# A minibinder against the ferredoxin of Neobacillus cucumis

Target, ferredoxin from Neobacillus cucumis (possibly one domain of the protein): MTKKFTIVDRDTCIACGACFVSAPEVFEYDDDGISFVYLDKNQGNVEIPEESIEDVIEAYDGCPSGSIKISNEPFNSDPGKFE

Starting binder, 67 residues: PSPYVKKARRLMKENPPKNKELVREMEENGLKEVARKVAKEFGLSMVEAASYVFQVYVEAKKAAENS

A model of the two together, with the target as the first chain:
């Protein structure tokens, strides 16, 4: 079983809310509608719960700005770490 | 604001009775299922429908906080 981590690039997020709709157990939004990973305040270091992985992949695929990132390794608060 | 947010806000303003229906459905079935139904009903992409449903949800949450 491969661990997966996720983070939002809050600088490129366009506040459309699609990731929150796809995975409300993982993503939250601020007062401006910009998404973030609730689990660890967008550090990208907490493993996605197994039951949420499919929803997070859907959020990743559906993000129109490509702001949702997924990796098998922790992000350490850097959404661009593996790009 | 992005084109998705602009369209979502327009749909929300144009459809007051539908918005009330959507709020009830979100409470029963969750946002994702409601967005799928909206996409089909309105002929929208899933992202466009999700954006509309999200704006309706956010406004309903704001109204509840102020009551």
């Amino acid at each position: 079983m491969t661990k997966k981590f996720t983070i939002v690039d809050r600088d490129t997020c366009i506040a459309c809310g699609a990731c929150f709709v796809s995975a409300p157990e993982v993503f939250e939004y601020d007062d401006d509608g910009i998404s973030f990973v609730y689990l660890d305040k967008n550090q990208g270091n907490v493993e996605i719960p197994e039951e949420s992985i499919e929803d997070v992949i859907e959020a990743y695929d559906g993000c129109p700005s490509g702001s949702i990132k997924i990796s098998n390794e922790p992000f350490n608060s850097d959404p661009g770490k593996f790009e | 604001p992005s084109p998705y947010v602009k369209k979502a806000r327009r749909l929300m303003k144009e459809n007051p009775p539908k918005n009330k229906e959507l709020v009830r459905e979100m409470e029963e079935n969750g946002l994702k299922e409601v967005a799928r139904k909206v996409a089909k009903e309105f002929g929208l992409s899933m992202v466009e429908a999700a954006s509309y449903v999200f704006q309706v949800y956010v406004e309903a949450k704001k109204a509840a906080e102020n009551s």

The site centered on a target loop, I14 through G17, and the helix carrying A18, F20, V21 and S22. Strand residue Y29 lay to one side, and G62, P64 and the acidic D55 and E58 to the other. The binder covered the middle with helix 4, reached target I14 with its N-terminus, and set helix 3 against F20, V21 and the acidic pair.

All structures and outcomes described here were computed, and none was measured in the laboratory.

## Helices 3 and 4 across the site

The first variant combined S51L, Q55H and Y57H. Binder S51 had hydrogen-bonded to the backbone of target C16, Q55 had grazed A15, and Y57 had rested against F20 and Y29. Predicted affinity fell sharply from that of the starting design, and the binder could not be placed reliably. Leucine may have been too bulky so near the target backbone, though the substitutions were not tested separately.

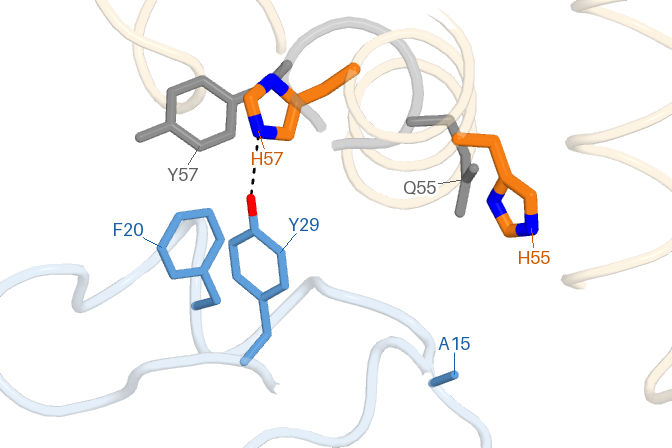
Binder Y57H and Q55H near target A15, F20 and Y29, with old side chains in gray, new ones in orange and target residues in blue. In every panel, a dashed line is a polar contact in that particular model; the text goes by what most predictions agree on, which may be fewer bonds.

K32E, A35E, Q55R and K61R came next. Binder K32 had formed salt bridges with target D55 and E58 and a hydrogen bond to the S22 backbone, while A35, Q55 and K61 had brushed V21, A15 and Y29, respectively. The set was computed to be strongly unfavorable. The binder shifted: E32 lost steady contact, E35 grazed target C16, R55 engaged target D31 and D32, and R61 hydrogen-bonded to Y29. Reversing a charge that faced two carboxylates probably cost more than the new bonds returned.

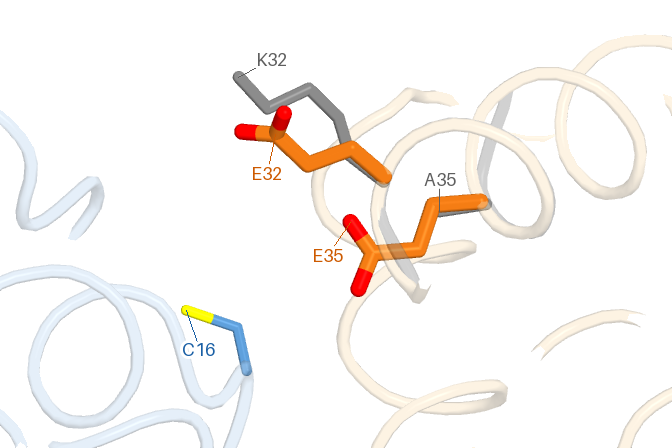
K32E and A35E with target C16, the old binder laid onto the new pose.

Another variant joined A35V and Q55D, at the light contacts with target V21 and A15, to Y57F and V58R, where both old residues had leaned on target Y29. It was predicted to destabilize the complex greatly and gave no dependable pose. An added aspartate may have suited this acidic target poorly, as may a charged arginine at a nonpolar contact.

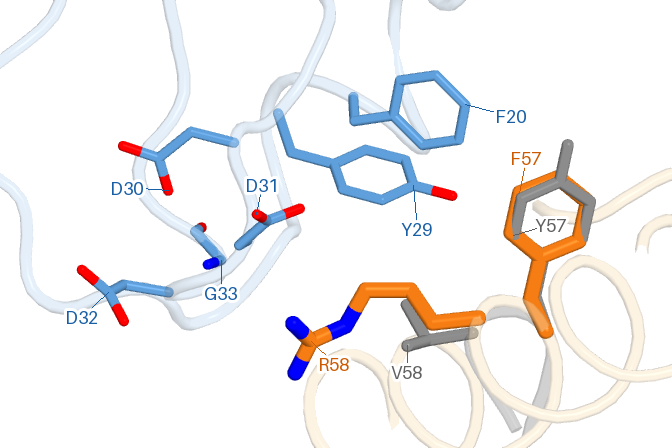
V58R and Y57F beside target F20, Y29 and the D30 to G33 stretch.

Q55F and K61R changed two binder residues that had only skimmed target A15 and Y29. The pair was computed to be unfavorable. F55 made slight contact with A15 and C16, R61 gained a salt bridge to target E28 and a hydrogen bond to Y29, and binder S51 settled against C16. These added contacts did not explain the loss.

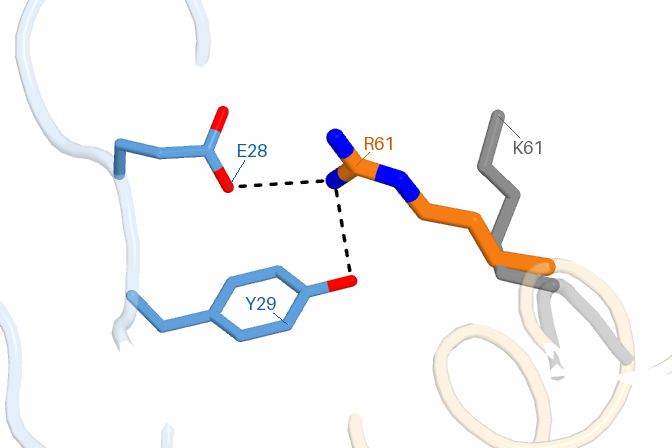
K61R with target E28 and Y29.

## The central contacts and their neighbors

Binder F54 had lain in the middle of the interface, against target C16, G17, F20 and Y29. F54W was tried with Y57I, at the neighboring aromatic contact, and with V5L and A35T, at glancing contacts with the I14 loop and V21. Predicted affinity dropped steeply, and the binding mode became uncertain. Tryptophan may have overfilled the space, and isoleucine could not offer target F20 and Y29 a flat ring.

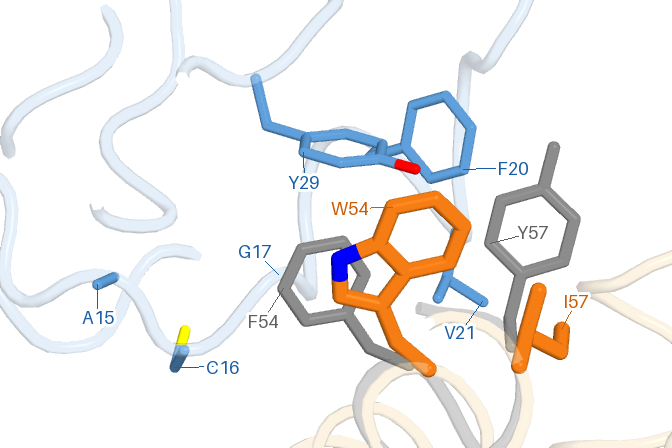
F54W and Y57I near target C16, G17, F20 and Y29, the variant laid onto the earlier design's pose.

Y4N, A50L, Y57L and V58L followed. Binder Y4 had touched target I14 and P64, A50 had sat against A18 and V21, and Y57 and V58 had shared Y29. A large destabilization was predicted, with no trustworthy placement. An alanine lying against a target helix often leaves little spare room, so crowding by L50 was plausible, as was the loss of both tyrosine rings.

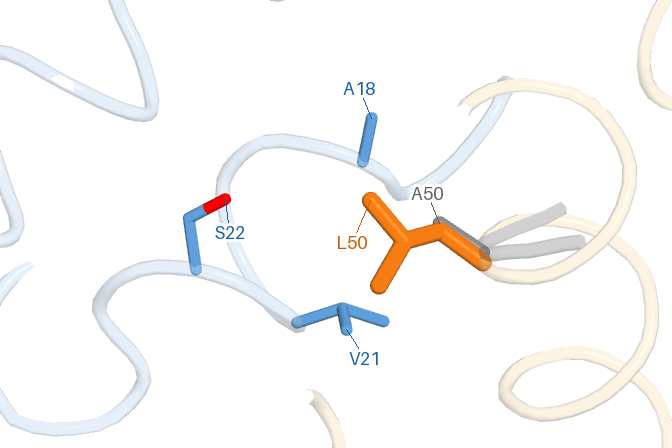
A50L by target A18, V21 and S22, the variant laid onto the earlier design's pose.

V5T, S51E and Y57D altered the binder's light touch on the I14 loop, its hydrogen bond to target C16 and its ring against F20 and Y29. This variant was computed to be highly unfavorable, and its pose was unresolved. In the original arrangement, carboxylates would have faced a backbone and an aromatic patch, probably shedding water with no positive partner to compensate.

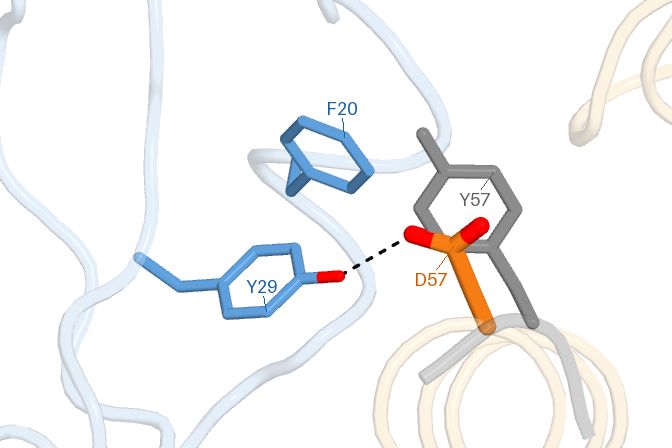
Y57D with target F20 and Y29.

The next variant carried Y4K, L31F, A35I and A50Q. Binder Y4 had met target I14 and P64, while L31, A35 and A50 had surrounded V21, with L31 also reaching F20. Predicted affinity fell a long way, and no credible arrangement emerged. Enlarging all three residues around target V21 may have held the binder off the surface.

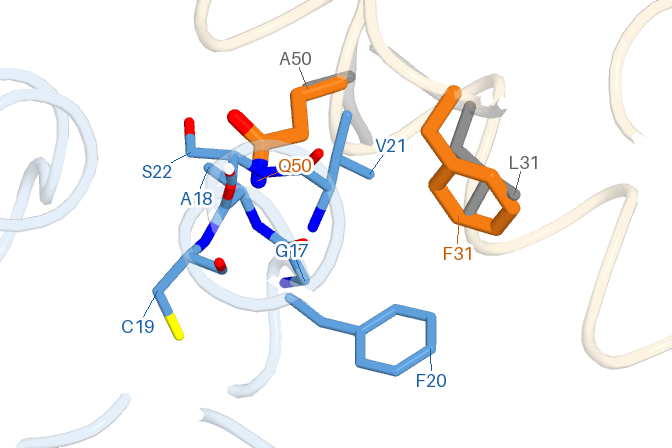
A50Q and L31F near target A18, F20 and V21, the variant laid onto the earlier design's pose.

L31M and F54T changed two binder residues that had flanked target F20. Together they were predicted to destabilize the complex severely, leaving its geometry in doubt. Methionine is a fairly conservative replacement for leucine, so suspicion fell more on threonine, which is too short to span target C16 to Y29.

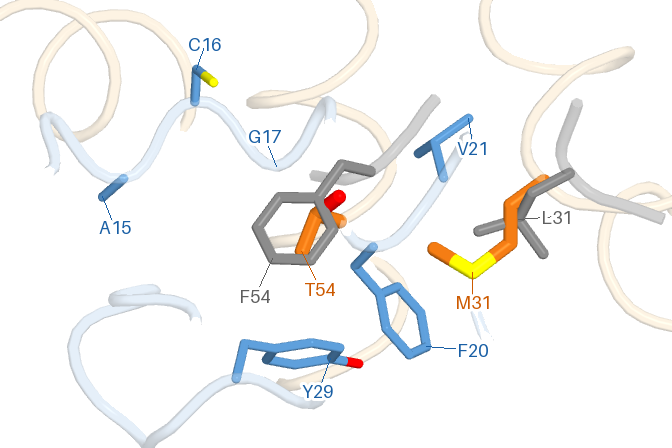
F54T and L31M among target C16, G17, F20, V21 and Y29.

Y4S and F54V removed the binder rings that had covered target I14 and P64 and the central patch around G17. The computed result was very unfavorable, again without a reliable pose. Valine kept position 54 nonpolar, but the lost surface at either position could have accounted for the decline.

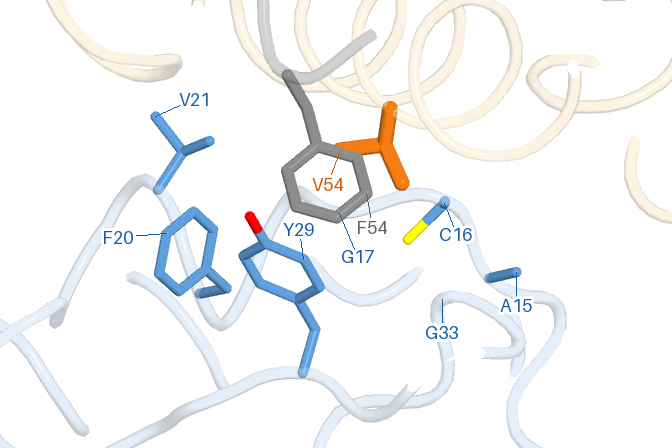
F54V facing target C16, G17, F20 and Y29.

L31F, S45T, S51A and V58L were then combined. Binder L31 had contacted target F20 and V21, S51 had bonded to C16, V58 had touched Y29, and S45 had made no lasting contact. Predicted affinity declined steeply, and the binder found no well-defined position. L31F and V58L had each appeared in an earlier unfavorable variant, which hinted at poor shape matching without establishing it.

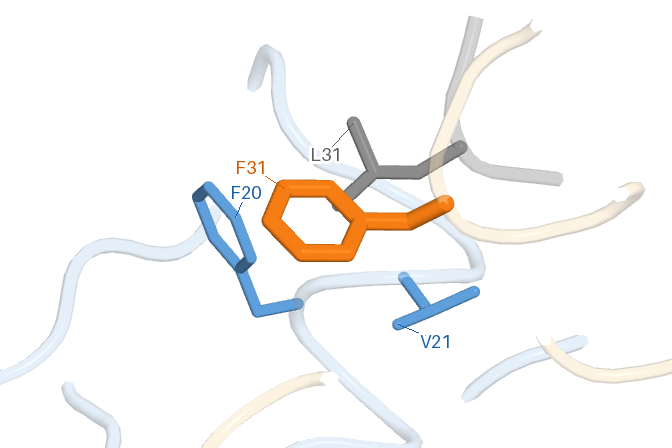
L31F against target F20 and V21.

## The N-terminus, the acidic patch and the Y29 edge

S2G, Y4K and V5S rebuilt the binder segment that had lain along target I14, and L31I changed the contact with F20 and V21. The variant was computed to be markedly unfavorable. K4 hydrogen-bonded to the I14 backbone and lay against A15 and C16 but no longer reached P64. G2 only grazed I14, S5 lost contact, and I31 added target P24. The new hydrogen bond may have been a poor exchange for nonpolar cover over I14 and P64.

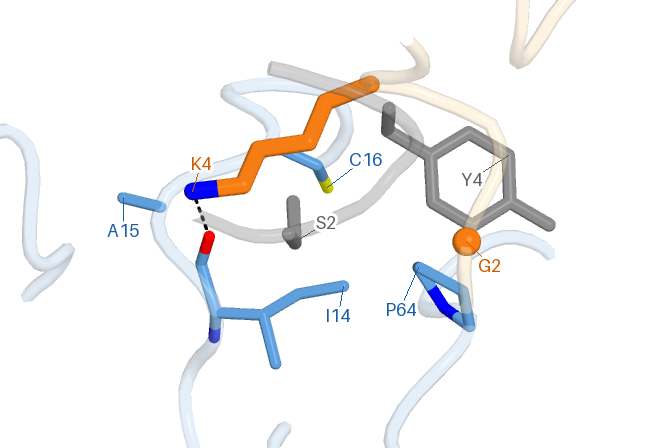
Y4K and S2G with target I14, A15, C16 and P64.

K32R, V47I, F54V and Q55V touched the binder's salt bridges to target D55 and E58, its contact with G62 and P64, its central ring and its slight contact with A15. The prediction was a major destabilization, with no settled pose. Because K32R kept the charge and V47I added only one carbon, the recurring F54V was the likeliest cause.

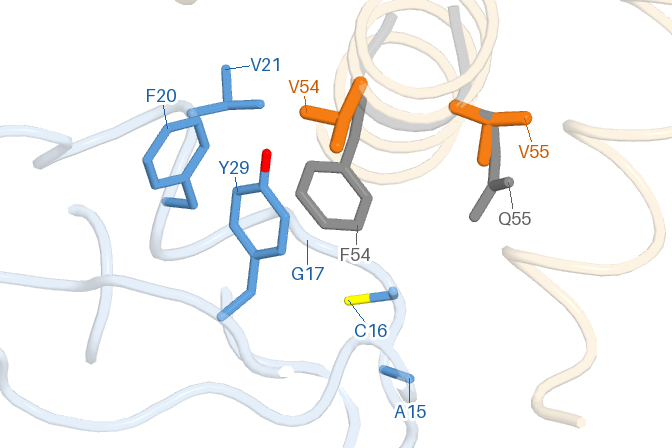
F54V and Q55V near target A15, C16, F20 and Y29, the variant laid onto the earlier design's pose.

In E27K, M46F and V58I, only binder V58 had held a steady contact, with target Y29. Predicted affinity rose, and this variant became the best design so far. I58 stayed against Y29, F46 brushed target V21 and S22, and K27 remained out of contact, while binder R36 gained a salt bridge to target E58. Isoleucine kept valine's β-branching, unlike the leucine tried earlier, and E27K made the binder more positive toward an acidic target. Either might have helped, as might F46.

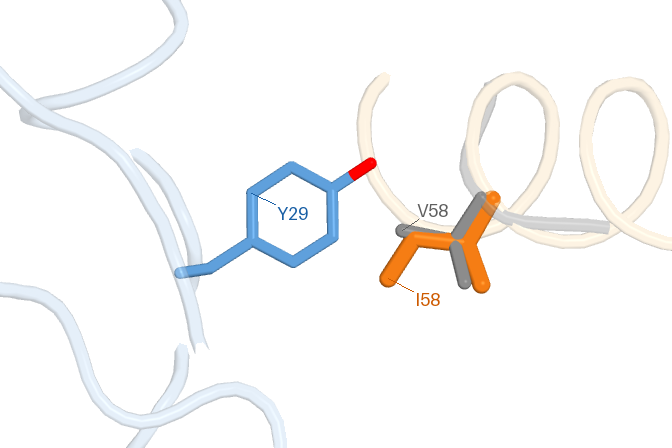
V58I beside target Y29.

On that new background came S2N, K32M and S51A. Binder S2 had touched target I14, K32 had paired with D55 and E58, and S51 had bonded to C16. They were predicted to destabilize the complex substantially. The binder shifted, with N2 hydrogen-bonding to the backbone of target C13, M32 moving to A18 and A51 skimming the loop. Binder R9 reached target D31 and D32, but R36 lost E58. As with K32E, removing the positive charge seemed to have released an anchor.

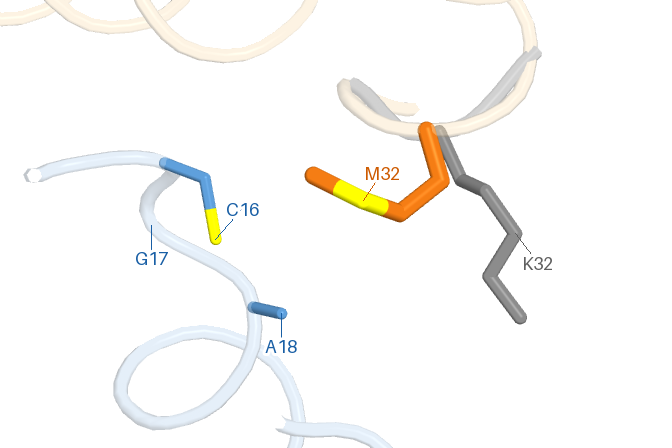
K32M with target C16, G17 and A18, the old binder laid onto the new pose.

## Helix 1 and the approach to C16

P3A and K6L changed helix 1 residues that had no steady contact with the target. The pair was computed to be favorable relative to the best design so far, and both were carried forward. Neither new residue engaged the target, so contacts offered no explanation. An effect on the helix presenting binder Y4 was one possibility.

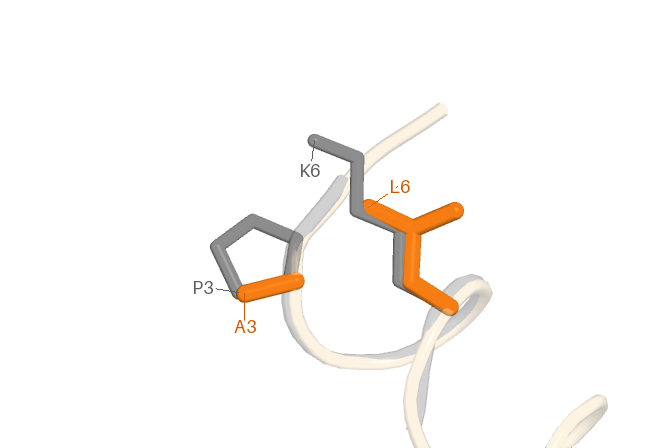
P3A and K6L, with no target residue close enough to be drawn.

A8G, R9L and E33A, also clear of the target, were joined by S51A, at the binder's hydrogen bond to target C16. This set was predicted to stabilize the complex further, and all four were kept. A51 only grazed C16, binder V5 came to rest on target A15, and the other new residues stayed out of contact. The serine's hydrogen bond thus appeared dispensable, and the earlier losses involving S51A probably owed more to its companions. Which substitution produced the gain remained unknown.

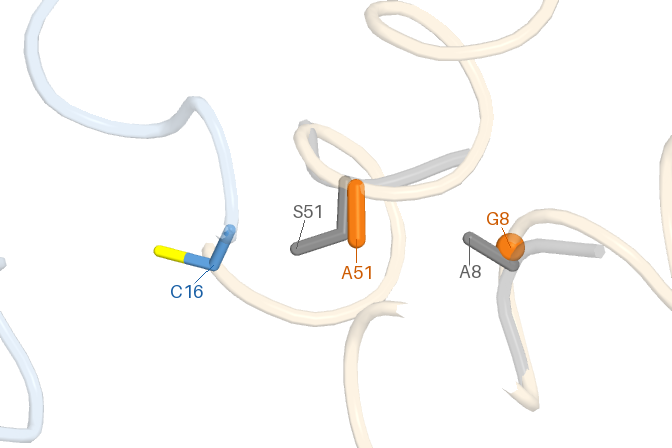
S51A and A8G, with target C16.

F46L and A51R replaced binder residues that had lightly touched target A18, V21 and S22, and target C16, respectively. Predicted affinity fell far below that of the best design so far, and no dependable pose remained. Arginine probably lacked room beside the loop, consistent with the variants bearing leucine or glutamate at 51, although F46L may have contributed.

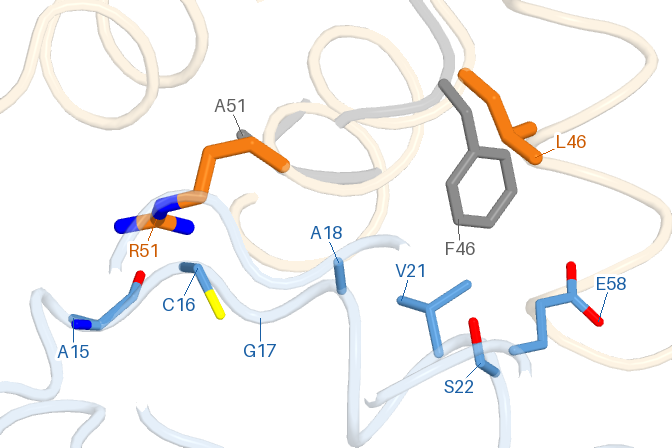
A51R and F46L near target C16, A18, V21, S22 and E58.

## The interface as a whole

The best design overall carried P3A, K6L, A8G, R9L, E27K, E33A, M46F, S51A and V58I. Its predicted affinity was far above that of the starting design, and its interface was modelled with confidence.

Final binder: PSAYVLKGLRLMKENPPKNKELVREMKENGLKAVARKVAKEFGLSFVEAAAYVFQVYIEAKKAAENS

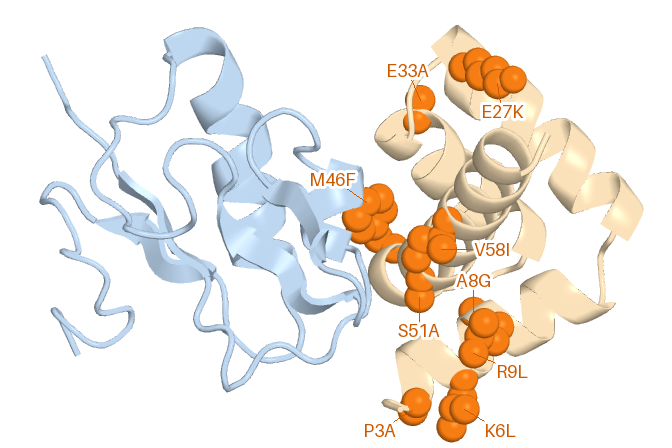
The final complex, with the target in pale blue, the binder in pale orange and side chains that differ from the start as orange spheres.

Because substitutions always came in groups, the preferences at single positions were inferences. The predictions favored a nonpolar center, with binder F54 across target C16, G17, F20 and Y29, Y57 against F20 and Y29, and a β-branched residue, isoleucine in the final design, at 58. They favored keeping binder L31 on target F20 and V21, V47 on P64, and the ring of Y4 over I14 and P64, with S2 and V5 along the loop. Positive side chains at binder 32 and 36 suited the acidic patch of target D55 and E58, while binder 50 and 51 did best when small.

The predictions argued against bulk at 50 or 51, replacement of the aromatic residues at 4, 54 and 57, loss of the charge at 32, and new carboxylates on the binding face. Extra polar bonds at the rim did not suffice, and the favored variants left the central nonpolar and charged contacts intact.